Reading a minibinder's interface with an SRPBCC protein

The binder covers a surface of helices, strands and glycine-rich loops on a bacterial SRPBCC domain-containing protein. Every structure and binding outcome here is computed, not measured.

Target sequence: MSTEITREIFIEASPETVYPYLTEQDKASQWFGTITEMEGRPGGRFRVGAHEDLMVTGEFVETVPNRKVVFTWGGIEGLAGGESTVEITLRATDGGTHLTLRHYDLPNEKAAENFGQGWVVHAFPLLKLVAEGGSTEERCFRRVPTPRNPSGNGQVA

Starting binder, 91 residues: PDSDMELLEELGEEIRDLLIEMLRLLRRNPDGDGDARLRALADEARRKVVEYEEVIRRVEDSDERKERFSYANSYSFFLSMLDFRRQSRRQ

Co-folded model of the target and the binder:
């Protein structure tokens, strides 16, 4: 048991709205990445990645509808950190959901910091966006909007 | 022409190759701290992902854009987990 991280985010949607984004393939793929397999119940497996040889795999260990998921996080064959565990809890609060993520069994503090940044910088903003009714196309605008190209070919029928 | 889709495929392969090489380096030196080669690969991968996203914005089909952004998100997520930053926070 090497290291553990905890990260939190508030989502302006009910736990009943957020929970399917953690357990259903079509919804999870909107924020998590390209999911080729997901069965969001104890013993169910998932695979996420963009190429056959760049896949993260894992298994759901525990699910409590609208409140909690626990799943293992297997790296891409020797992904730094080896196998670890993610626990996500949802708590209903005024105006939405307080989401807490614990990621533990991490091999060292550098891996823990990197995984924590991956969750906070990349994953959480997308999850919040889609759970609150946004679209996946909007995720690419986390950067400052660029002025429109005055000669753009935006009227191609 | 359909060169944007071909470009996305080529960029995707390049990003994959960079991430795989980063994995190979981390297998040999799991700490990764101070590894100039690892950092150089991460910087190049980040530039390729940015280019990948720029190409996606030119794709007219909404469903294709969504699929390609999902790939880009996977790349960014994996990259963030492999790019071991310097641990020094204050010097």
């Amino acid at each position: 048991m090497s290291t553990e991280i905890t990260r939190e985010i508030f989502i302006e949607a009910s736990p009943e709205t957020v929970y399917p984004y953690l357990t259903e393939q079509d919804k999870a793929s909107q924020w998590f990445g390209t999911i080729t397999e997901m069965e969001g119940r104890p013993g169910g497996r998932f695979r996420v990645g963009a190429h056959e040889d760049l896949m993260v795999t894992g298994e759901f260990v525990e699910t409590v509808p609208n409140r909690k998921v626990v799943f293992t996080w297997g790296g891409i064959e020797g992904l730094a950190g080896g196998e670890s565990t993610v626990e996500i809890t949802l708590r209903a609060t005024d105006g939405g959901t307080h989401l807490t993520l614990r990621h533990y069994d991490l091999p060292n503090e550098k891996a823990a910091e990197n995984f924590g940044q991956g969750w906070v910088v990349h994953a959480f903003p997308l999850l919040k966006l889609v759970a609150e009714g946004g679209s996946t196309e909007e995720r690419c605008f986390r950067r400052v909007p660029t002025p429109r190209n005055p000669s753009g070919n935006g009227q191609v029928a | 022409p359909d060169s944007d889709m071909e470009l996305l495929e080529e960029l995707g392969e390049e990003i994959r190759d960079l991430l795989i090489e980063m994995l190979r380096l981390l297998r040999r030196n799991p700490d990764g701290d101070g590894d100039a080669r690892l950092r150089a690969l991460a910087d190049e991968a980040r530039r390729k992902v940015v280019e990948y996203e720029e190409v996606i914005r030119r794709v007219e089909d909404s469903d294709e854009r969504k699929e390609r952004f999902s790939y880009a998100n996977s790349y960014s997520f994996f990259l963030s987990m492999l790019d071991f930053r310097r641990q020094s926070r204050r010097q």

Each candidate is compared with the baseline, the best design so far. Binder residues are spelled out (serine 70), while target residues take three-letter names (Trp31).

1. True or false: changing glutamate 60 to isoleucine, phenylalanine 77 to tyrosine and phenylalanine 84 to tryptophan would boost predicted affinity? Glutamate 60 has no steady partner, phenylalanine 77 nestles among Phe32, Trp73 and Trp119, and phenylalanine 84 meets Lys110 and Asn114. Result: False; it goes down, and no reliable pose emerges. A hydroxyl may suit that aromatic pocket poorly.

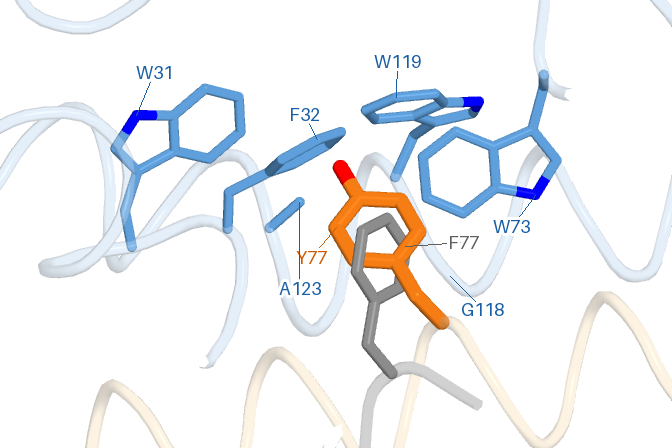
Phenylalanine 77 to tyrosine near Phe32, Trp73 and Trp119, with the old side chain gray, the new orange and the target blue. Throughout, dashed lines are the polar contacts of just the one model drawn; the description keeps to bonds found in a majority of the models.

2. Do arginine 16 to asparagine, phenylalanine 77 to tyrosine and phenylalanine 78 to glutamate undermine the baseline? Arginine 16 touches His51 and Leu54, phenylalanine 77 occupies its pocket, and phenylalanine 78 contacts Leu54, Val56 and Ile76. Result: Yes, predicted binding weakens. The pose shifts, tyrosine bonds to the Trp31 backbone but loses Trp73 and Trp119, and glutamate loses Val56 and Ile76. The new hydrogen bonds apparently cannot repay the lost nonpolar packing.

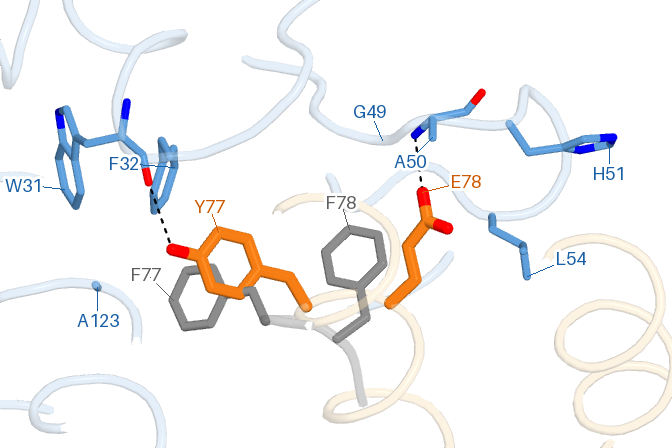
Phenylalanine 77 to tyrosine and phenylalanine 78 to glutamate, near Trp31, Phe32 and Leu54.

3. If the baseline acquires arginine 27 to tyrosine, alanine 72 to glutamate and serine 74 to tyrosine, which way would binding move? The first two only graze the target; serine 74 hydrogen-bonds to the Thr34 backbone. Result: Sharply downward, most likely, with no dependable pose. Tyrosine may be too bulky for the serine's place.

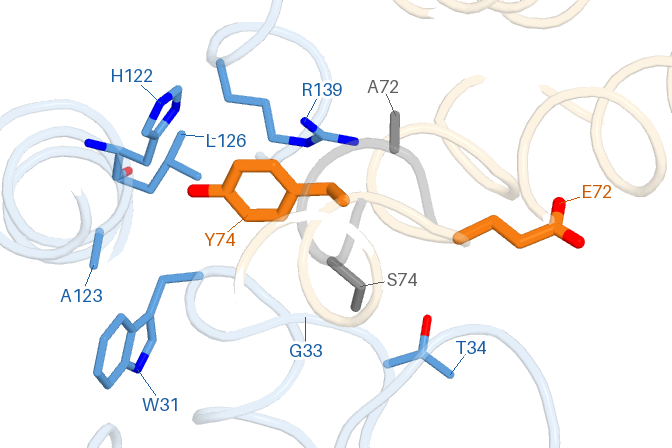
Serine 74 to tyrosine and alanine 72 to glutamate, overlaid on the baseline pose near Thr34 and Arg139.

4. True or false: leucine 19 to aspartate, phenylalanine 69 to aspartate, asparagine 73 to glutamate and phenylalanine 84 to leucine would raise affinity? In order, these touch Leu54; Glu137 and Cys140; the Trp31 and Phe32 backbone; and Lys110 and Asn114. Result: False; predicted affinity plunges and placement becomes uncertain. Burying new negative charges is a plausible cost.

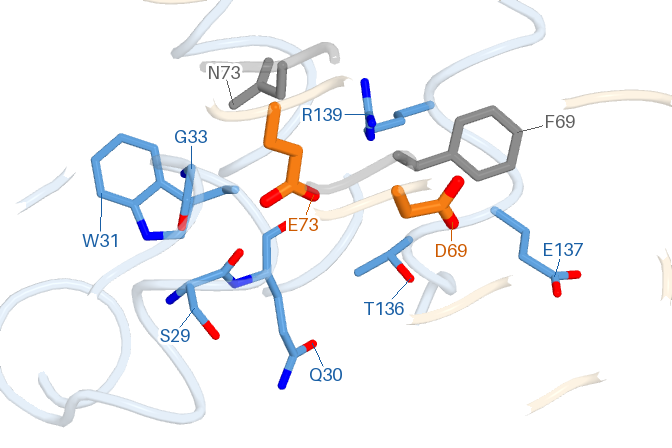
Asparagine 73 to glutamate and phenylalanine 69 to aspartate, overlaid on the baseline pose near Trp31 and Glu137.

5. Do glutamate 53 to glutamine, methionine 81 to asparagine, leucine 82 to phenylalanine and phenylalanine 84 to leucine undermine the baseline? The originals contact, respectively, Arg143 through a salt bridge; Trp73 and Phe115; Leu79; and Lys110 and Asn114. Result: No, predicted binding improves, and this becomes the baseline. In a shifted pose, glutamine bonds to His122, asparagine meets Gly74 and Phe115, and leucine 84 reaches Leu106, Pro107 and Phe115. Broader packing around Phe115 may help, though no replacement is isolated.

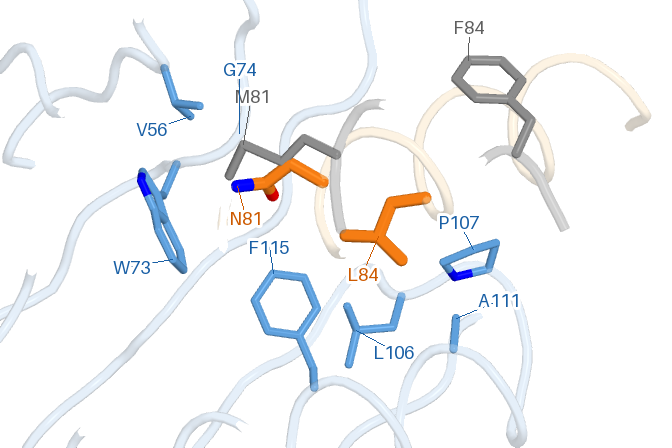
Phenylalanine 84 to leucine and methionine 81 to asparagine near Pro107 and Phe115, with the old binder overlaid on the new pose.

6. With leucine 23 to lysine, serine 62 to glutamate and tyrosine 71 to phenylalanine, where would binding go? Leucine 23 rests on Leu79, serine 62 brushes Glu138, and tyrosine 71 touches Thr34 and Ala50. Result: Strongly upward, by prediction, so all three carry forward. Lysine packs against Ile76 and Leu79 and bonds to the Asp53 and Glu77 backbone, while phenylalanine keeps Ala50. A long carbon chain tipped with a hydrogen-bond donor seems suited to this loop surface, although the credit is shared.

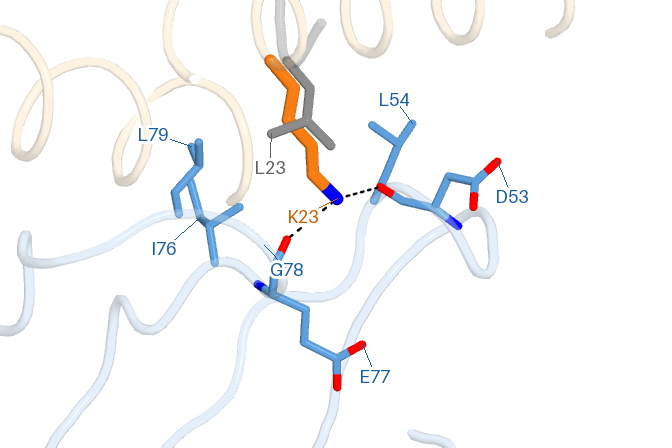
Leucine 23 to lysine beside Asp53, Ile76, Glu77 and Leu79.

7. True or false: glutamate 62 to tyrosine, tyrosine 75 to glutamate and phenylalanine 82 to glutamate would boost affinity? Glutamate 62 skims Leu129, tyrosine 75 lies on Ala50, and phenylalanine 82 covers Ile76 and Leu79. Result: False; predicted affinity falls steeply, without a trustworthy pose. Carboxylates probably make poor partners for these nonpolar patches.

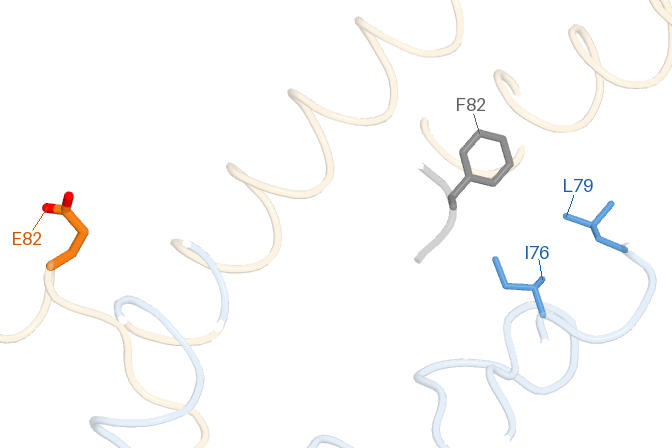
Phenylalanine 82 to glutamate, overlaid on the baseline pose near Ile76 and Leu79.

8. Do lysine 66 to phenylalanine, phenylalanine 77 to methionine, leucine 84 to phenylalanine and arginine 85 to glutamine undermine the baseline? Lysine 66 touches Leu126 and Leu129, phenylalanine 77 fills the aromatic pocket, leucine 84 meets Pro107 and Phe115, and arginine 85 bonds to the Gly74, Ala80 and Gly81 backbone. Result: Yes, severely, in the model. The pose shifts, methionine loses Phe115 and Trp119, and glutamine keeps only the Gly81 bond. Both anchors probably loosen.

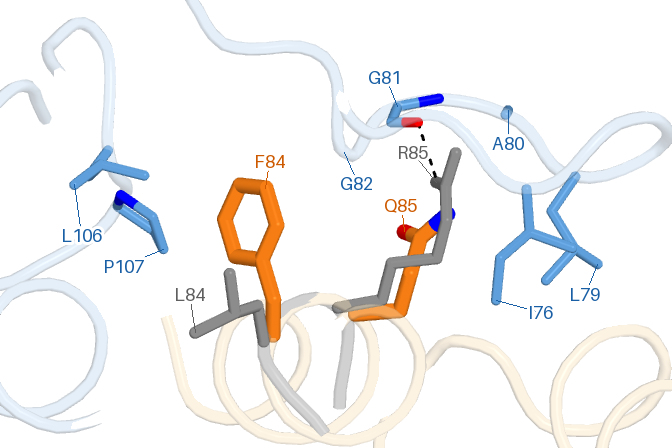
Arginine 85 to glutamine and leucine 84 to phenylalanine near Gly81 and Pro107, with the old binder overlaid on the new pose.

9. Given glutamine 53 to aspartate, phenylalanine 69 to proline, asparagine 73 to lysine and phenylalanine 78 to tryptophan, which way would binding move? Glutamine 53 and asparagine 73 bond with His122, phenylalanine 69 grazes Leu126, and phenylalanine 78 covers Leu54, Val56 and Ile76. Result: Far downward, most likely. The binder docks differently, and of the four only tryptophan holds steady contacts, including Val48 and Trp73. Proline may also distort the third helix.

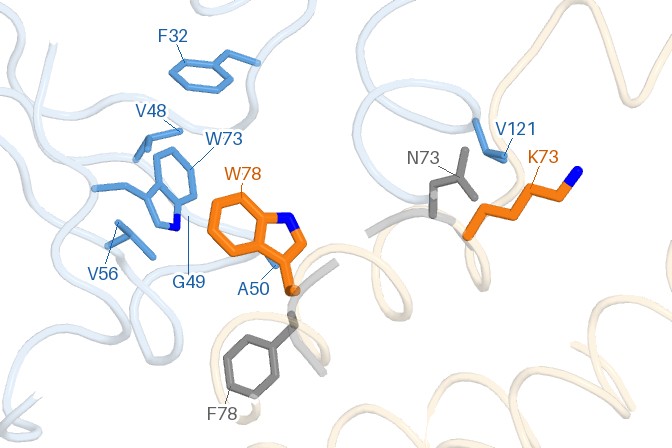
Phenylalanine 78 to tryptophan and asparagine 73 to lysine near Val48 and Trp73, with the old binder overlaid on the new pose.

10. True or false: leucine 19 to asparagine, serine 70 to asparagine, phenylalanine 77 to serine and phenylalanine 78 to tyrosine would raise affinity? Leucine 19 touches Leu54, serine 70 bonds to the Ser29, Trp31 and Gly33 backbone, and both rings sit in nonpolar sites. Result: False; expected affinity drops heavily and no convincing pose remains. Emptying the aromatic pocket is one likely cause.

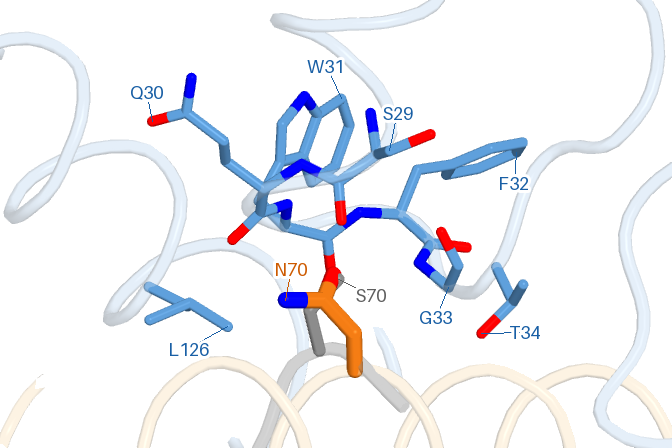
Serine 70 to asparagine, overlaid on the baseline pose near Ser29, Trp31 and Gly33.

11. Do glutamate 62 to methionine, serine 74 to glutamine, serine 80 to aspartate and serine 88 to tyrosine undermine the baseline? Glutamate 62 brushes Leu129, serine 74 bonds to Thr34, serine 80 touches Phe115, and serine 88 meets Pro107. Result: Yes, predicted binding is much weaker. Glutamine adds backbone bonds to Gly49 and Ala50, so the contacts explain little. Charge at 80 beside Phe115, or losing Pro107 at 88, may contribute.

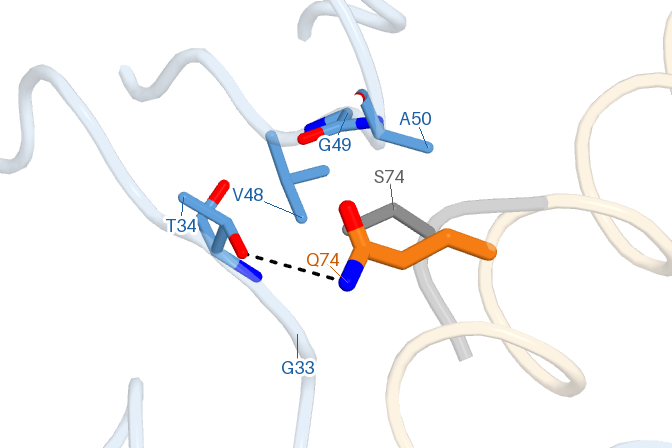
Serine 74 to glutamine beside Thr34, Gly49 and Ala50.

12. With leucine 19 to isoleucine, arginine 85 to methionine and serine 88 to proline, where would binding go? These contact, in turn, Leu54, the backbone at Gly74, Ala80 and Gly81, and Pro107. Result: Steeply downward, by prediction. The pose shifts; isoleucine keeps Leu54, but the other two lose steady contact. Methionine cannot supply arginine's hydrogen bonds, and proline may disturb the helix end.

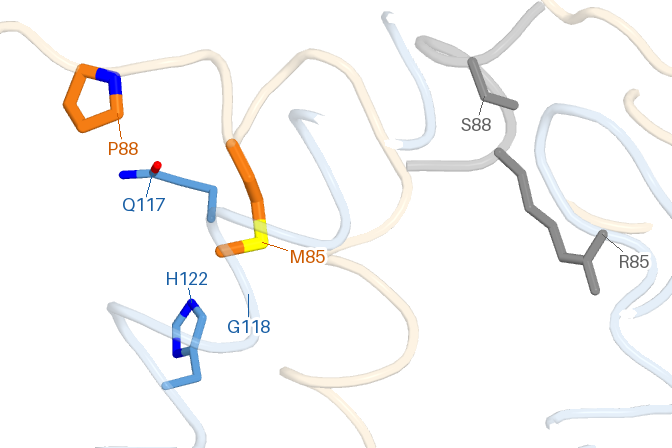
Arginine 85 to methionine and serine 88 to proline, with Gln117, Gly118 and His122 drawn and the old binder overlaid on the new pose.

13. True or false: arginine 16 to valine, serine 70 to alanine and leucine 79 to phenylalanine would boost affinity? Arginine 16 lies on His51 and Leu54, serine 70 bonds to the backbone around Trp31, and leucine 79 has no steady partner. Result: False; predicted affinity falls greatly, with no reliable placement. Losing the serine hydroxyl may matter.

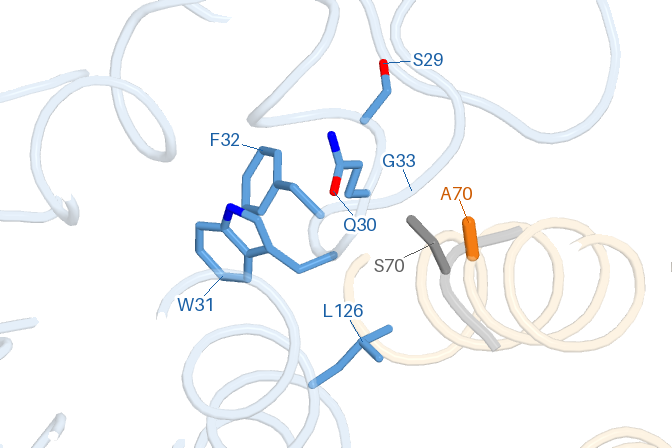
Serine 70 to alanine, overlaid on the baseline pose near Ser29, Trp31 and Gly33.

14. Do arginine 16 to methionine, phenylalanine 71 to arginine, serine 74 to threonine and phenylalanine 78 to isoleucine undermine the baseline? The originals touch His51 and Leu54; Ala50; Thr34, Gly49 and Ala50; and Leu54, Val56 and Ile76. Result: Yes, expected binding suffers badly. Threonine preserves the serine's contacts, but methionine loses Leu54, arginine 71 loses Ala50, and isoleucine retains only Leu54. Thinner packing is the likely cost.

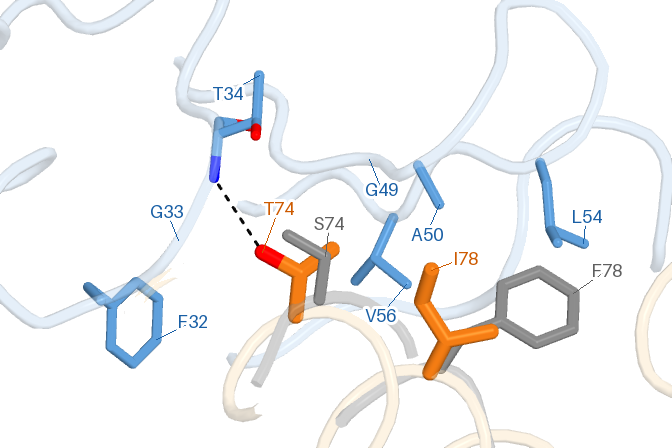
Serine 74 to threonine and phenylalanine 78 to isoleucine, near Thr34, Leu54 and Val56.

15. Given arginine 16 to leucine, leucine 19 to phenylalanine, lysine 66 to tyrosine and serine 70 to histidine, which way would binding move? The first two share Leu54, lysine 66 touches Leu126 and Leu129, and serine 70 bonds around Trp31. Result: Far downward, most likely. The pose shifts and tyrosine gains contacts, but histidine merely rests on Gly33. Its ring probably cannot fit where serine makes its backbone bonds.

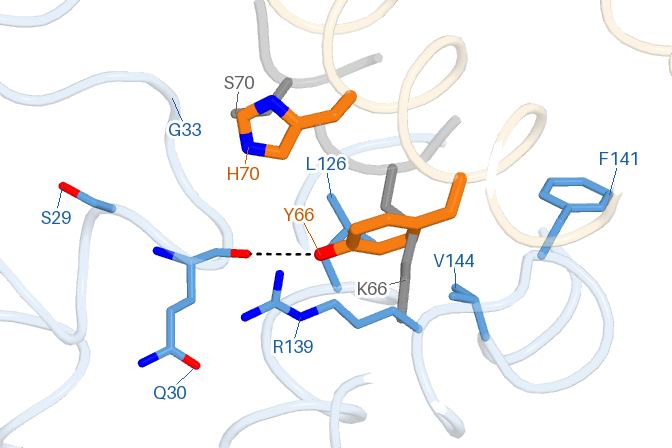
Serine 70 to histidine and lysine 66 to tyrosine, near Gln30, Gly33 and Leu126.

16. True or false: alanine 42 to leucine, serine 80 to isoleucine and phenylalanine 82 to leucine would raise affinity? Alanine 42 has no steady partner, serine 80 touches Phe115, and phenylalanine 82 covers Ile76 and Leu79. Result: True, predicted affinity goes up, and all three are kept. Isoleucine packs against Asn114 and Phe115, and aspartate 83 gains a bond to Asn114, while leucine 82 only grazes its neighbors. Nonpolar bulk at 80 plausibly helps, though it is never tested alone.

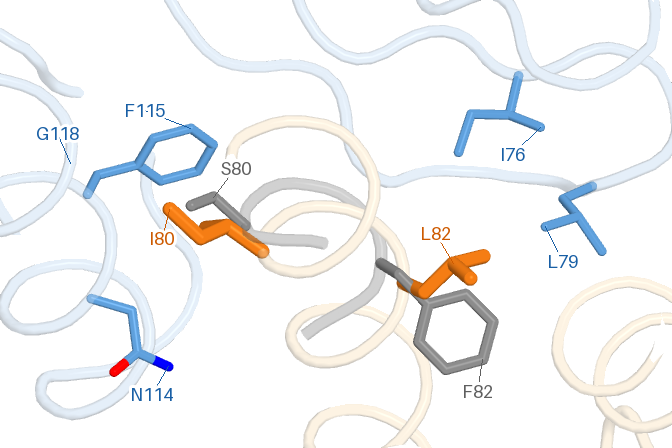
Serine 80 to isoleucine and phenylalanine 82 to leucine, near Asn114, Phe115, Ile76 and Leu79.

Candidate 16 is the best overall. It combines the replacements of candidates 5, 6 and 16 and is predicted to bind far better than the start.

Final binder: PDSDMELLEELGEEIRDLLIEMKRLLRRNPDGDGDARLRALLDEARRKVVEYQEVIRRVEDEDERKERFSFANSYSFFLINLDLRRQSRRQ

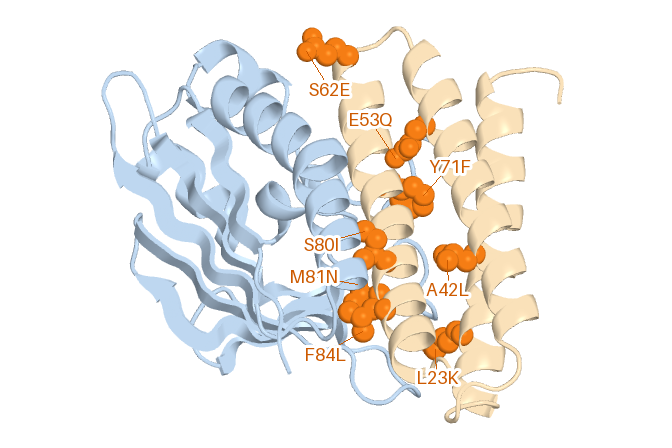
The final complex, with the target pale blue, the binder pale orange and side chains that differ from the start as orange spheres.

Because replacements always come in groups, preferences at single positions are inferences. The predictions favor a third helix that seats phenylalanine 77 among Phe32, Trp73, Phe115 and Trp119, and phenylalanine 78 against Leu54, Val56 and Ile76, with aliphatic side chains at 80 and 84 nearby. Around this core they favor small hydroxyl side chains at 70 and 74, long donors at lysine 23 and arginine 85 that reach the target's backbone, and amides at 53 and 73 facing His122. They disfavor charge on nonpolar patches, prolines in the third helix, bulk at 70 or 74, and any tested substitute for the two central phenylalanines.